Client: The target is glutaredoxin from a Halobacteriovoraceae bacterium: MKIELYYYDQCPFCQIVLRTIKMLHLENKIELKNTLKNPEYRDHHIKITKRSTVPCLYIDGNPLFESADISKWLEDHAEKIRSENGN

The starting minibinder is: GRAKRIFERLLKELSKKDPKFGKEAERIIKEYNVDRFFELVGEDDENAEEIAKLMIAFLIFEYLRQ

In silico complex, binder last:
Amino acid sequence: MKIELYYYDQCPFCQIVLRTIKMLHLENKIELKNTLKNPEYRDHHIKITKRSTVPCLYIDGNPLFESADISKWLEDHAEKIRSENGN
Amino acid sequence: GRAKRIFERLLKELSKKDPKFGKEAERIIKEYNVDRFFELVGEDDENAEEIAKLMIAFLIFEYLRQ
Repeated sequence: MKIELYYYDQCPFCQIVLRTIKMLHLENKIELKNTLKNPEYRDHHIKITKRSTVPCLYIDGNPLFESADISKWLEDHAEKIRSENGN
Repeated sequence: GRAKRIFERLLKELSKKDPKFGKEAERIIKEYNVDRFFELVGEDDENAEEIAKLMIAFLIFEYLRQ
């Protein structure tokens, strides 16, 4: 399972998700794509979803919006994500 | 909670000084569901001012990025 978070540090909603990732010990399982440091990530995000809003978690290429929904999904799947090798 | 009250006061002050910002802030607040954010953090009174200022800075940043 490939998990990618589109975010930037100044976004309070993104900080909610980043905190959840840290508390669940998922830092090494989720690819972090900072849209301010790399504008190509922002362009790609808009091309795929027609939306610029962050945070957005891509789960095998499928976008999930809303920090609360993202955090709940991560909580619900944390054990499975932690147990997977190298993804 | 206290963070939301601080946020609303700061937003009101900024909107009086810059009505265009105030109008765009209303749109951004709805798009991101900022009221829900404050529901989730409303019990953290120790960091209320910091949380409110962070959200204000976010609105300013999003406004300037347009």

Consultant: None of these binders has been made or tested, so every structure and outcome is computed.

Client: The first step mutates the binder with Tyr32His. Tyr32 lies against the target's Phe13 and Thr53. What happens?

Consultant: It is a predicted loss, and the model cannot place the binder reliably. The smaller, more polar histidine probably covers Phe13 less well. The starting design remains the running best.

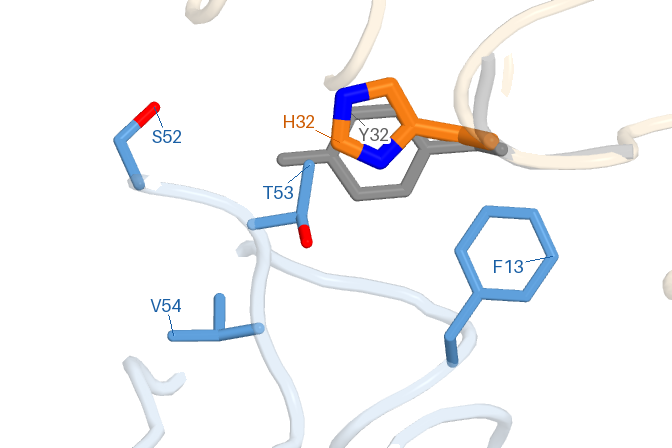
Tyr32His overlaid on the earlier pose near target Phe13 and Thr53, with the old side chain gray, the new one orange and target residues blue. Throughout, dashed lines are the polar contacts of just the one model drawn; the description keeps to bonds found in a majority of the models.

Client: What about Phe58Ile? Phe58, in the binder's fourth helix, touches the target's Tyr8, Cys11, Pro12 and Phe13.

Consultant: This scores below the start, with no dependable pose. Isoleucine is hydrophobic too, but may lack the broad face needed to span that patch.

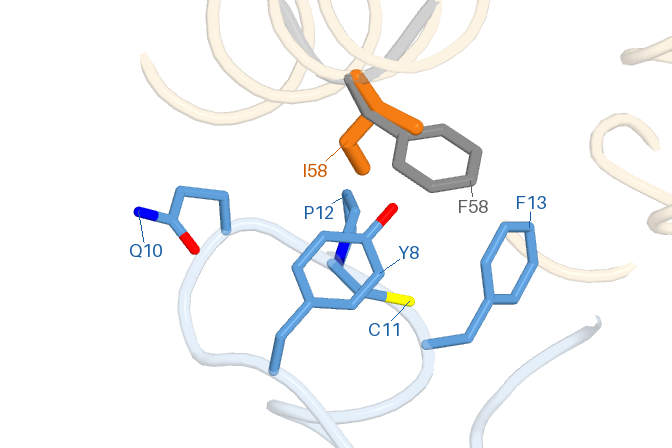
Phe58Ile overlaid on the earlier pose beside target Tyr8, Cys11, Pro12 and Phe13.

Client: And Phe37Val + Phe58Pro? Besides that same ring, it replaces one resting on the target's Pro12, Phe13 and Ile16.

Consultant: The pair comes out behind in the prediction, its placement uncertain. Two rings disappear and proline can disrupt a helix, so either mutation could be responsible.

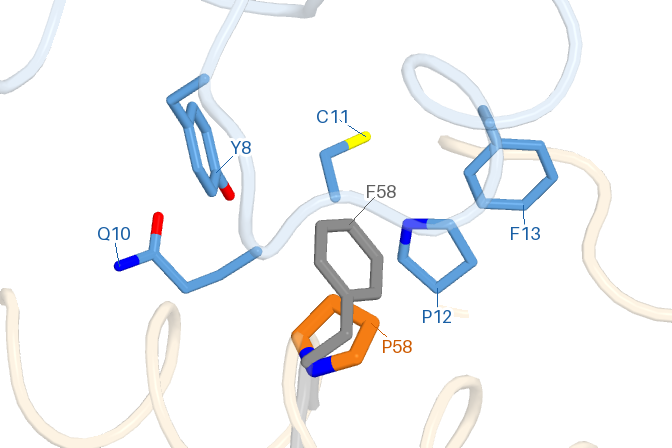
Phe58Pro overlaid on the earlier pose near target Tyr8, Cys11, Pro12 and Phe13.

Client: Next is Lys53Glu, where the binder's lysine makes no lasting contact with the target.

Consultant: It scores about level with the start, which stays the running best. Glutamate finds no steady partner either, which probably explains why reversing the charge matters so little.

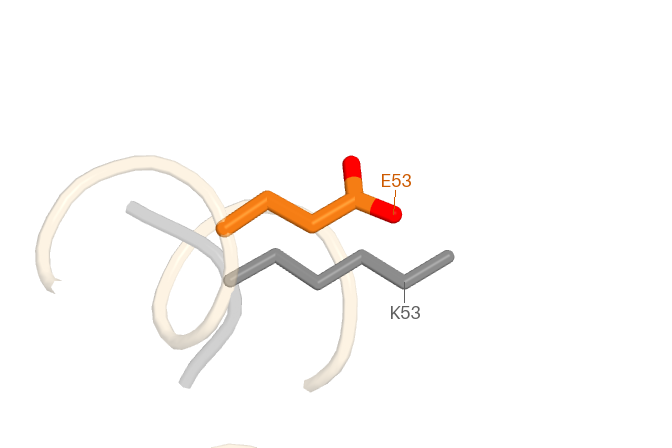
Lys53Glu, with no target residue close enough to be drawn.

Client: How does Phe58Tyr + Phe61Lys fare? Phe58 covers the patch around the target's Cys11, while Phe61 leans on the target's Leu36.

Consultant: The variant is less likely to bind, by the model, and has no settled pose. Both mutations bring polar groups to hydrophobic contacts, and either might be costly.

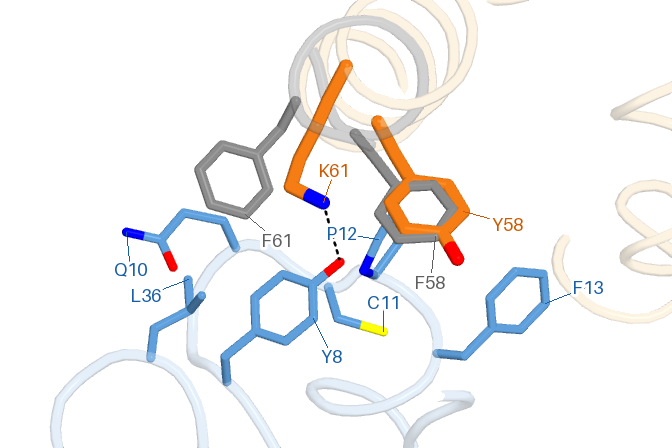
Phe58Tyr + Phe61Lys near target Tyr8, Cys11, Pro12, Phe13 and Leu36.

Client: What if Phe61Trp alone replaces the ring touching the target's Leu36?

Consultant: The result is a predicted loss, with the binding arrangement unclear. Tryptophan may be too bulky there.

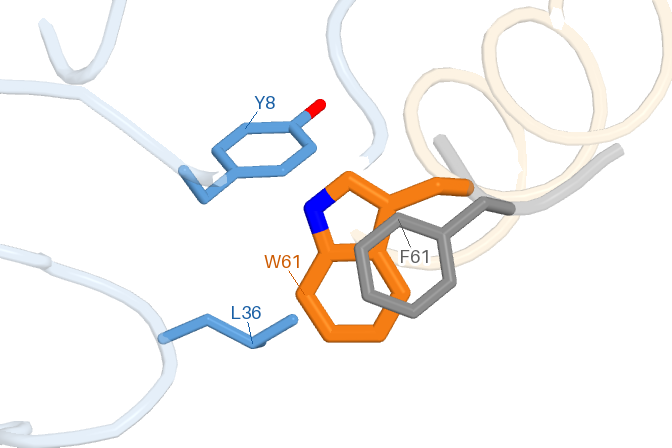
Phe61Trp beside target Tyr8 and Leu36.

Client: Then comes Tyr32Arg + Leu54Ala. Tyr32 meets the target's Phe13 and Thr53, and Leu54 meets its Pro12.

Consultant: This comes out ahead in the prediction and becomes the running best. Arg32 still lies on Phe13 and adds a hydrogen bond to the backbone of the target's Val54. Ala54 only grazes the target's Gln10 and Pro12, while the binder's Glu31 and Val34 lose their contacts. The new bond may anchor the binder, though the smaller alanine could also contribute.

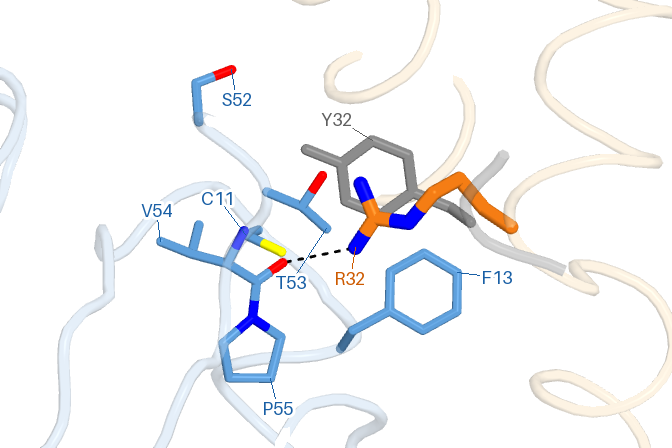
Tyr32Arg near target Phe13, Thr53 and Val54.

Client: On that design, what does Phe37Ala do? The ring sits in the binder's third helix, against the target's Pro12, Phe13 and Ile16.

Consultant: It scores far below the running best, and no reliable pose emerges. A lone methyl presumably leaves that hydrophobic surface uncovered.

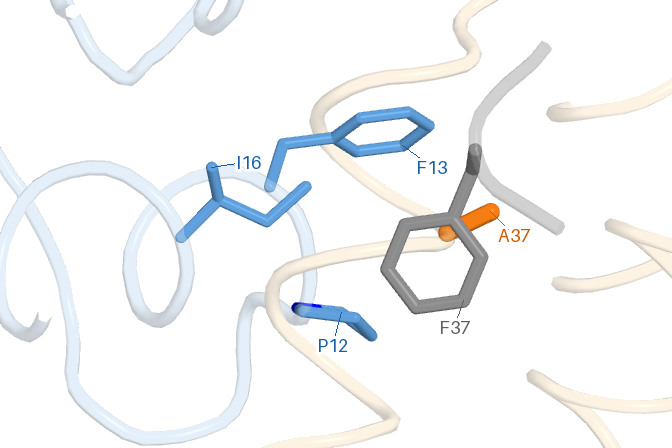
Phe37Ala overlaid on the earlier pose near target Pro12, Phe13 and Ile16.

Client: And Phe37Leu + Glu62Leu? That replaces the same ring and a glutamate hydrogen-bonded to the target's Tyr8.

Consultant: A large predicted loss follows, with the pose in doubt. Leucine offers neither an aromatic face nor a side-chain hydrogen bond, and either absence could matter.

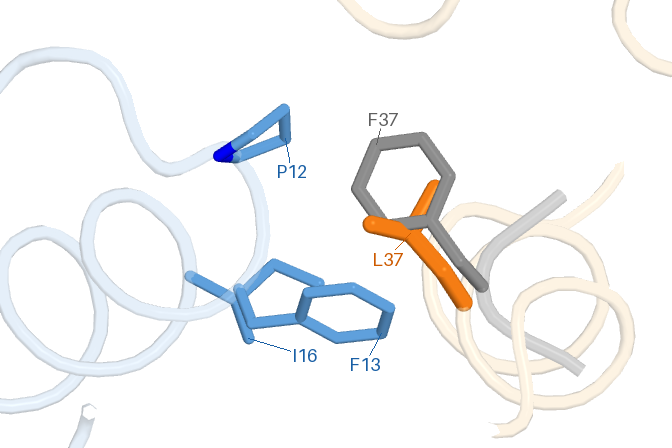
Phe37Leu beside target Pro12, Phe13 and Ile16.

Client: What about Arg32Phe + Phe58Trp? Arg32 contacts the target's Phe13 and Val54 backbone, and Phe58 spans its Tyr8, Cys11, Pro12 and Phe13.

Consultant: Together they come out behind in the prediction, without a trustworthy placement. Phenylalanine cannot make arginine's hydrogen bond, and tryptophan may crowd its site, but the effects cannot be separated.

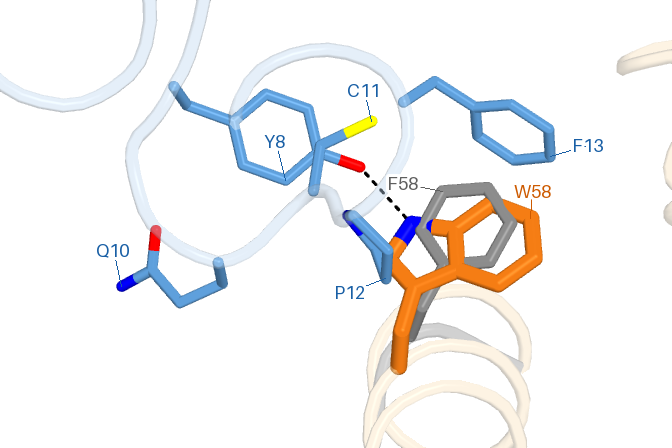
Phe58Trp near target Tyr8, Cys11, Pro12 and Phe13.

Client: Phe37Met + Glu62Ile also replaces the ring on the target's Pro12, Phe13 and Ile16, and the partner of its Tyr8. How does it compare?

Consultant: It is much less likely to bind, by the model, which finds no convincing pose. Flexible methionine may substitute poorly for a flat ring, and isoleucine gives up the bond to Tyr8.

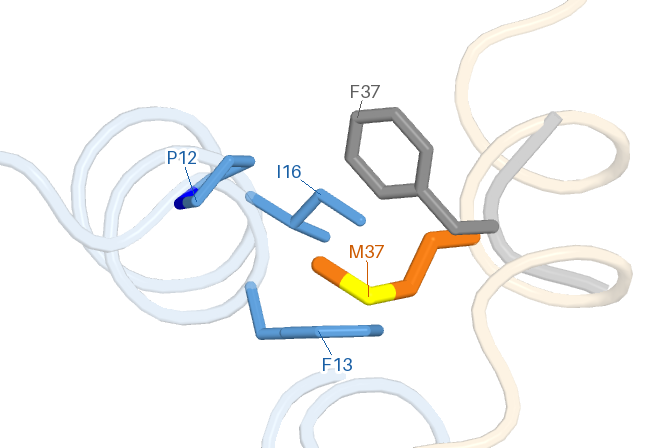
Phe37Met overlaid on the earlier pose beside target Pro12, Phe13 and Ile16.

Client: And Phe37Val + Arg65His? Alongside that ring, it changes an arginine near the target's like-charged Arg42.

Consultant: The pair scores far below the running best, and its placement is unresolved. Losing the ring is the likelier cause, given Phe37Ala, though histidine's share is unknown.

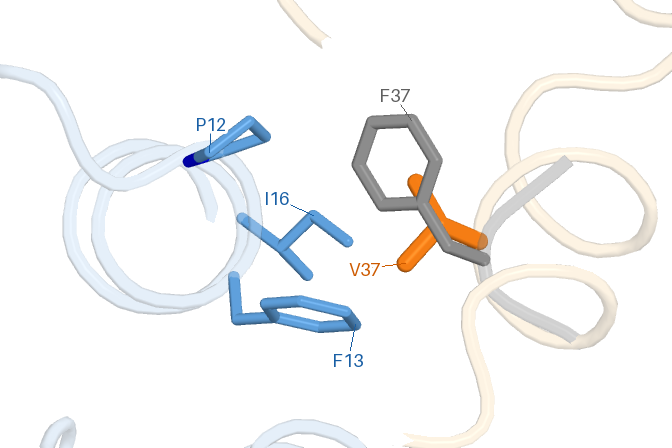
Phe37Val near target Pro12, Phe13 and Ile16.

Client: The next step is Phe61Ile. In the running best, Phe61 touches the target's Tyr8 and Leu36.

Consultant: This brings a large predicted gain and is carried forward. Ile61 keeps both contacts and adds the target's Gln10, while the binder's Arg65 now rests against the target's Arg42. A compact, branched side chain seems to let the helix sit more snugly, consistent with tryptophan's poor showing.

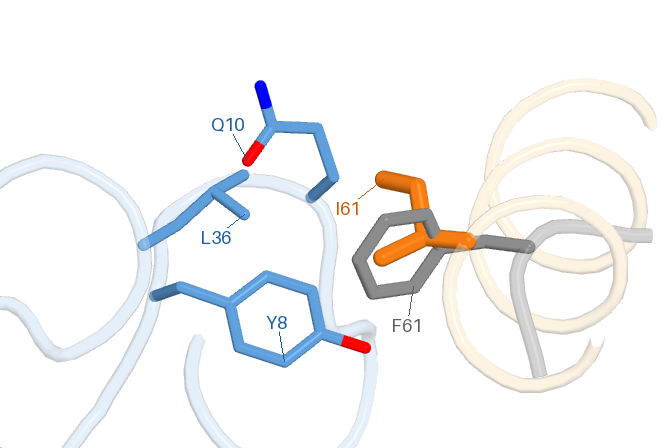
Phe61Ile among target Tyr8, Gln10 and Leu36.

Client: What does Arg32Trp do, replacing the arginine that lies on the target's Phe13 and bonds to its Val54 backbone?

Consultant: It scores below the running best. Trp32 touches the target's Phe13, Thr53 and Val54, and the binder's Val34 returns to Phe13, but the hydrogen bond is gone. Extra packing apparently cannot make up for it.

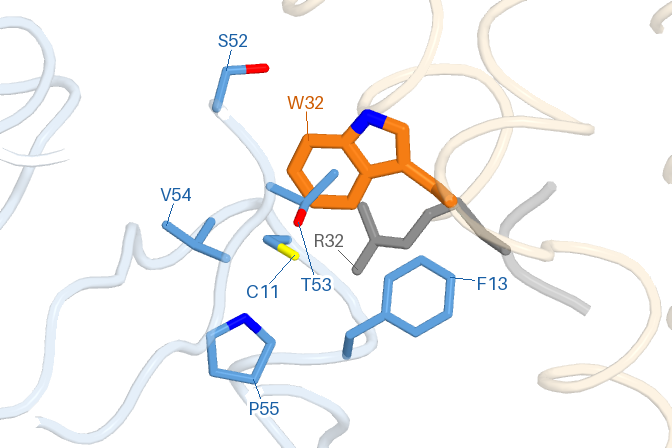
Arg32Trp near target Phe13, Thr53 and Val54.

Client: How about Phe37Tyr + Arg65Leu? Phe37 covers the target's Pro12, Phe13 and Ile16, while Arg65 touches its Leu36 and like-charged Arg42.

Consultant: The variant is more likely to bind, by the model, and becomes the running best. Tyr37 preserves the ring's contacts. Leu65 nestles against Leu36 and Arg42, and its backbone hydrogen-bonds to Arg42. Relief of charge repulsion is a plausible reason, but neither mutation appears alone.

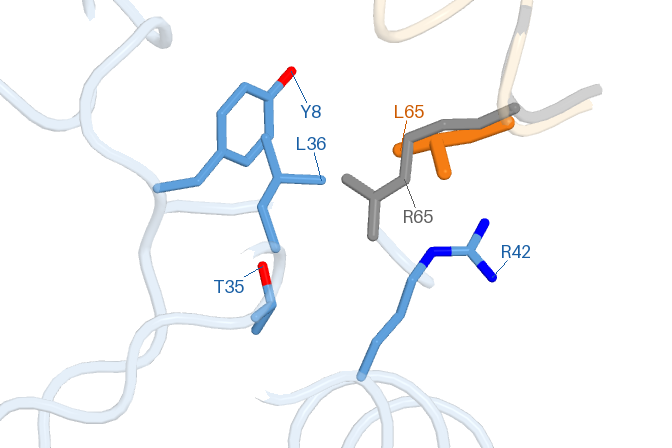
Arg65Leu beside target Leu36 and Arg42.

Client: And Arg32Leu + Leu65Lys? Arg32 holds the target's Phe13 and Val54, and Leu65 its Leu36 and Arg42.

Consultant: This comes out far behind in the prediction. Leu32 merely brushes the target's Phe13 and Thr53, and Lys65 loses leucine's contacts while putting positive charge back near Arg42. Both probably hurt.

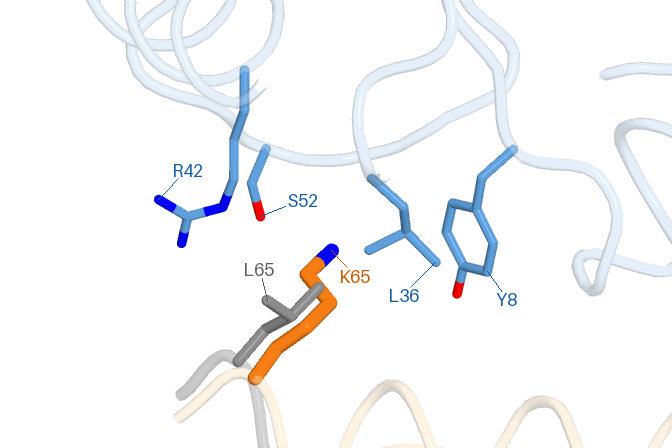
Leu65Lys near target Leu36 and Arg42.

Client: Which design is best overall?

Consultant: The one carrying Tyr32Arg + Phe37Tyr + Leu54Ala + Phe61Ile + Arg65Leu. It scores far above the start, with a confidently predicted interface.

Its sequence is: GRAKRIFERLLKELSKKDPKFGKEAERIIKERNVDRYFELVGEDDENAEEIAKAMIAFLIIEYLLQ

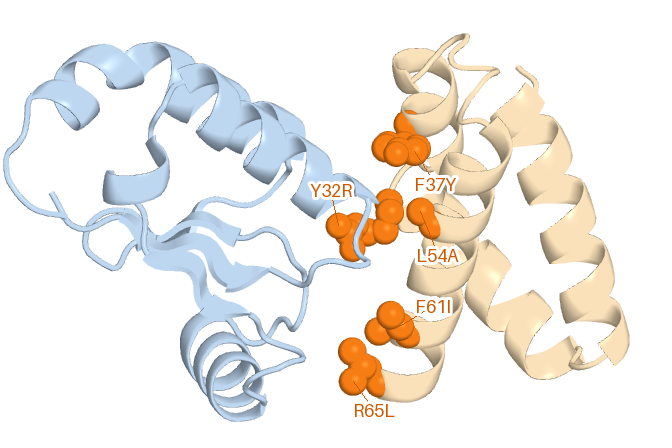
The final complex, with the target pale blue, the binder pale orange and side chains that differ from the start as orange spheres.

Client: What does this target want from a binder?

Consultant: The predictions favor hydrophobic cover over the target's Pro12 and Phe13, supplied by phenylalanine or tyrosine at binder position 37, phenylalanine at 58, and Met55, which is never varied. Around that core, they favor arginine at 32 to reach the target's Val54 backbone, compact isoleucine at 61 against its Tyr8, Gln10 and Leu36, and uncharged leucine at 65. The binder's Glu62 seems worth keeping for its bond to Tyr8, though it only changes alongside position 37.

They argue against removing the rings at 37 or 58, adding bulk at 61, or trading the hydrogen bond at 32 for packing. More tentatively, they disfavor positive charge beside the target's Arg42.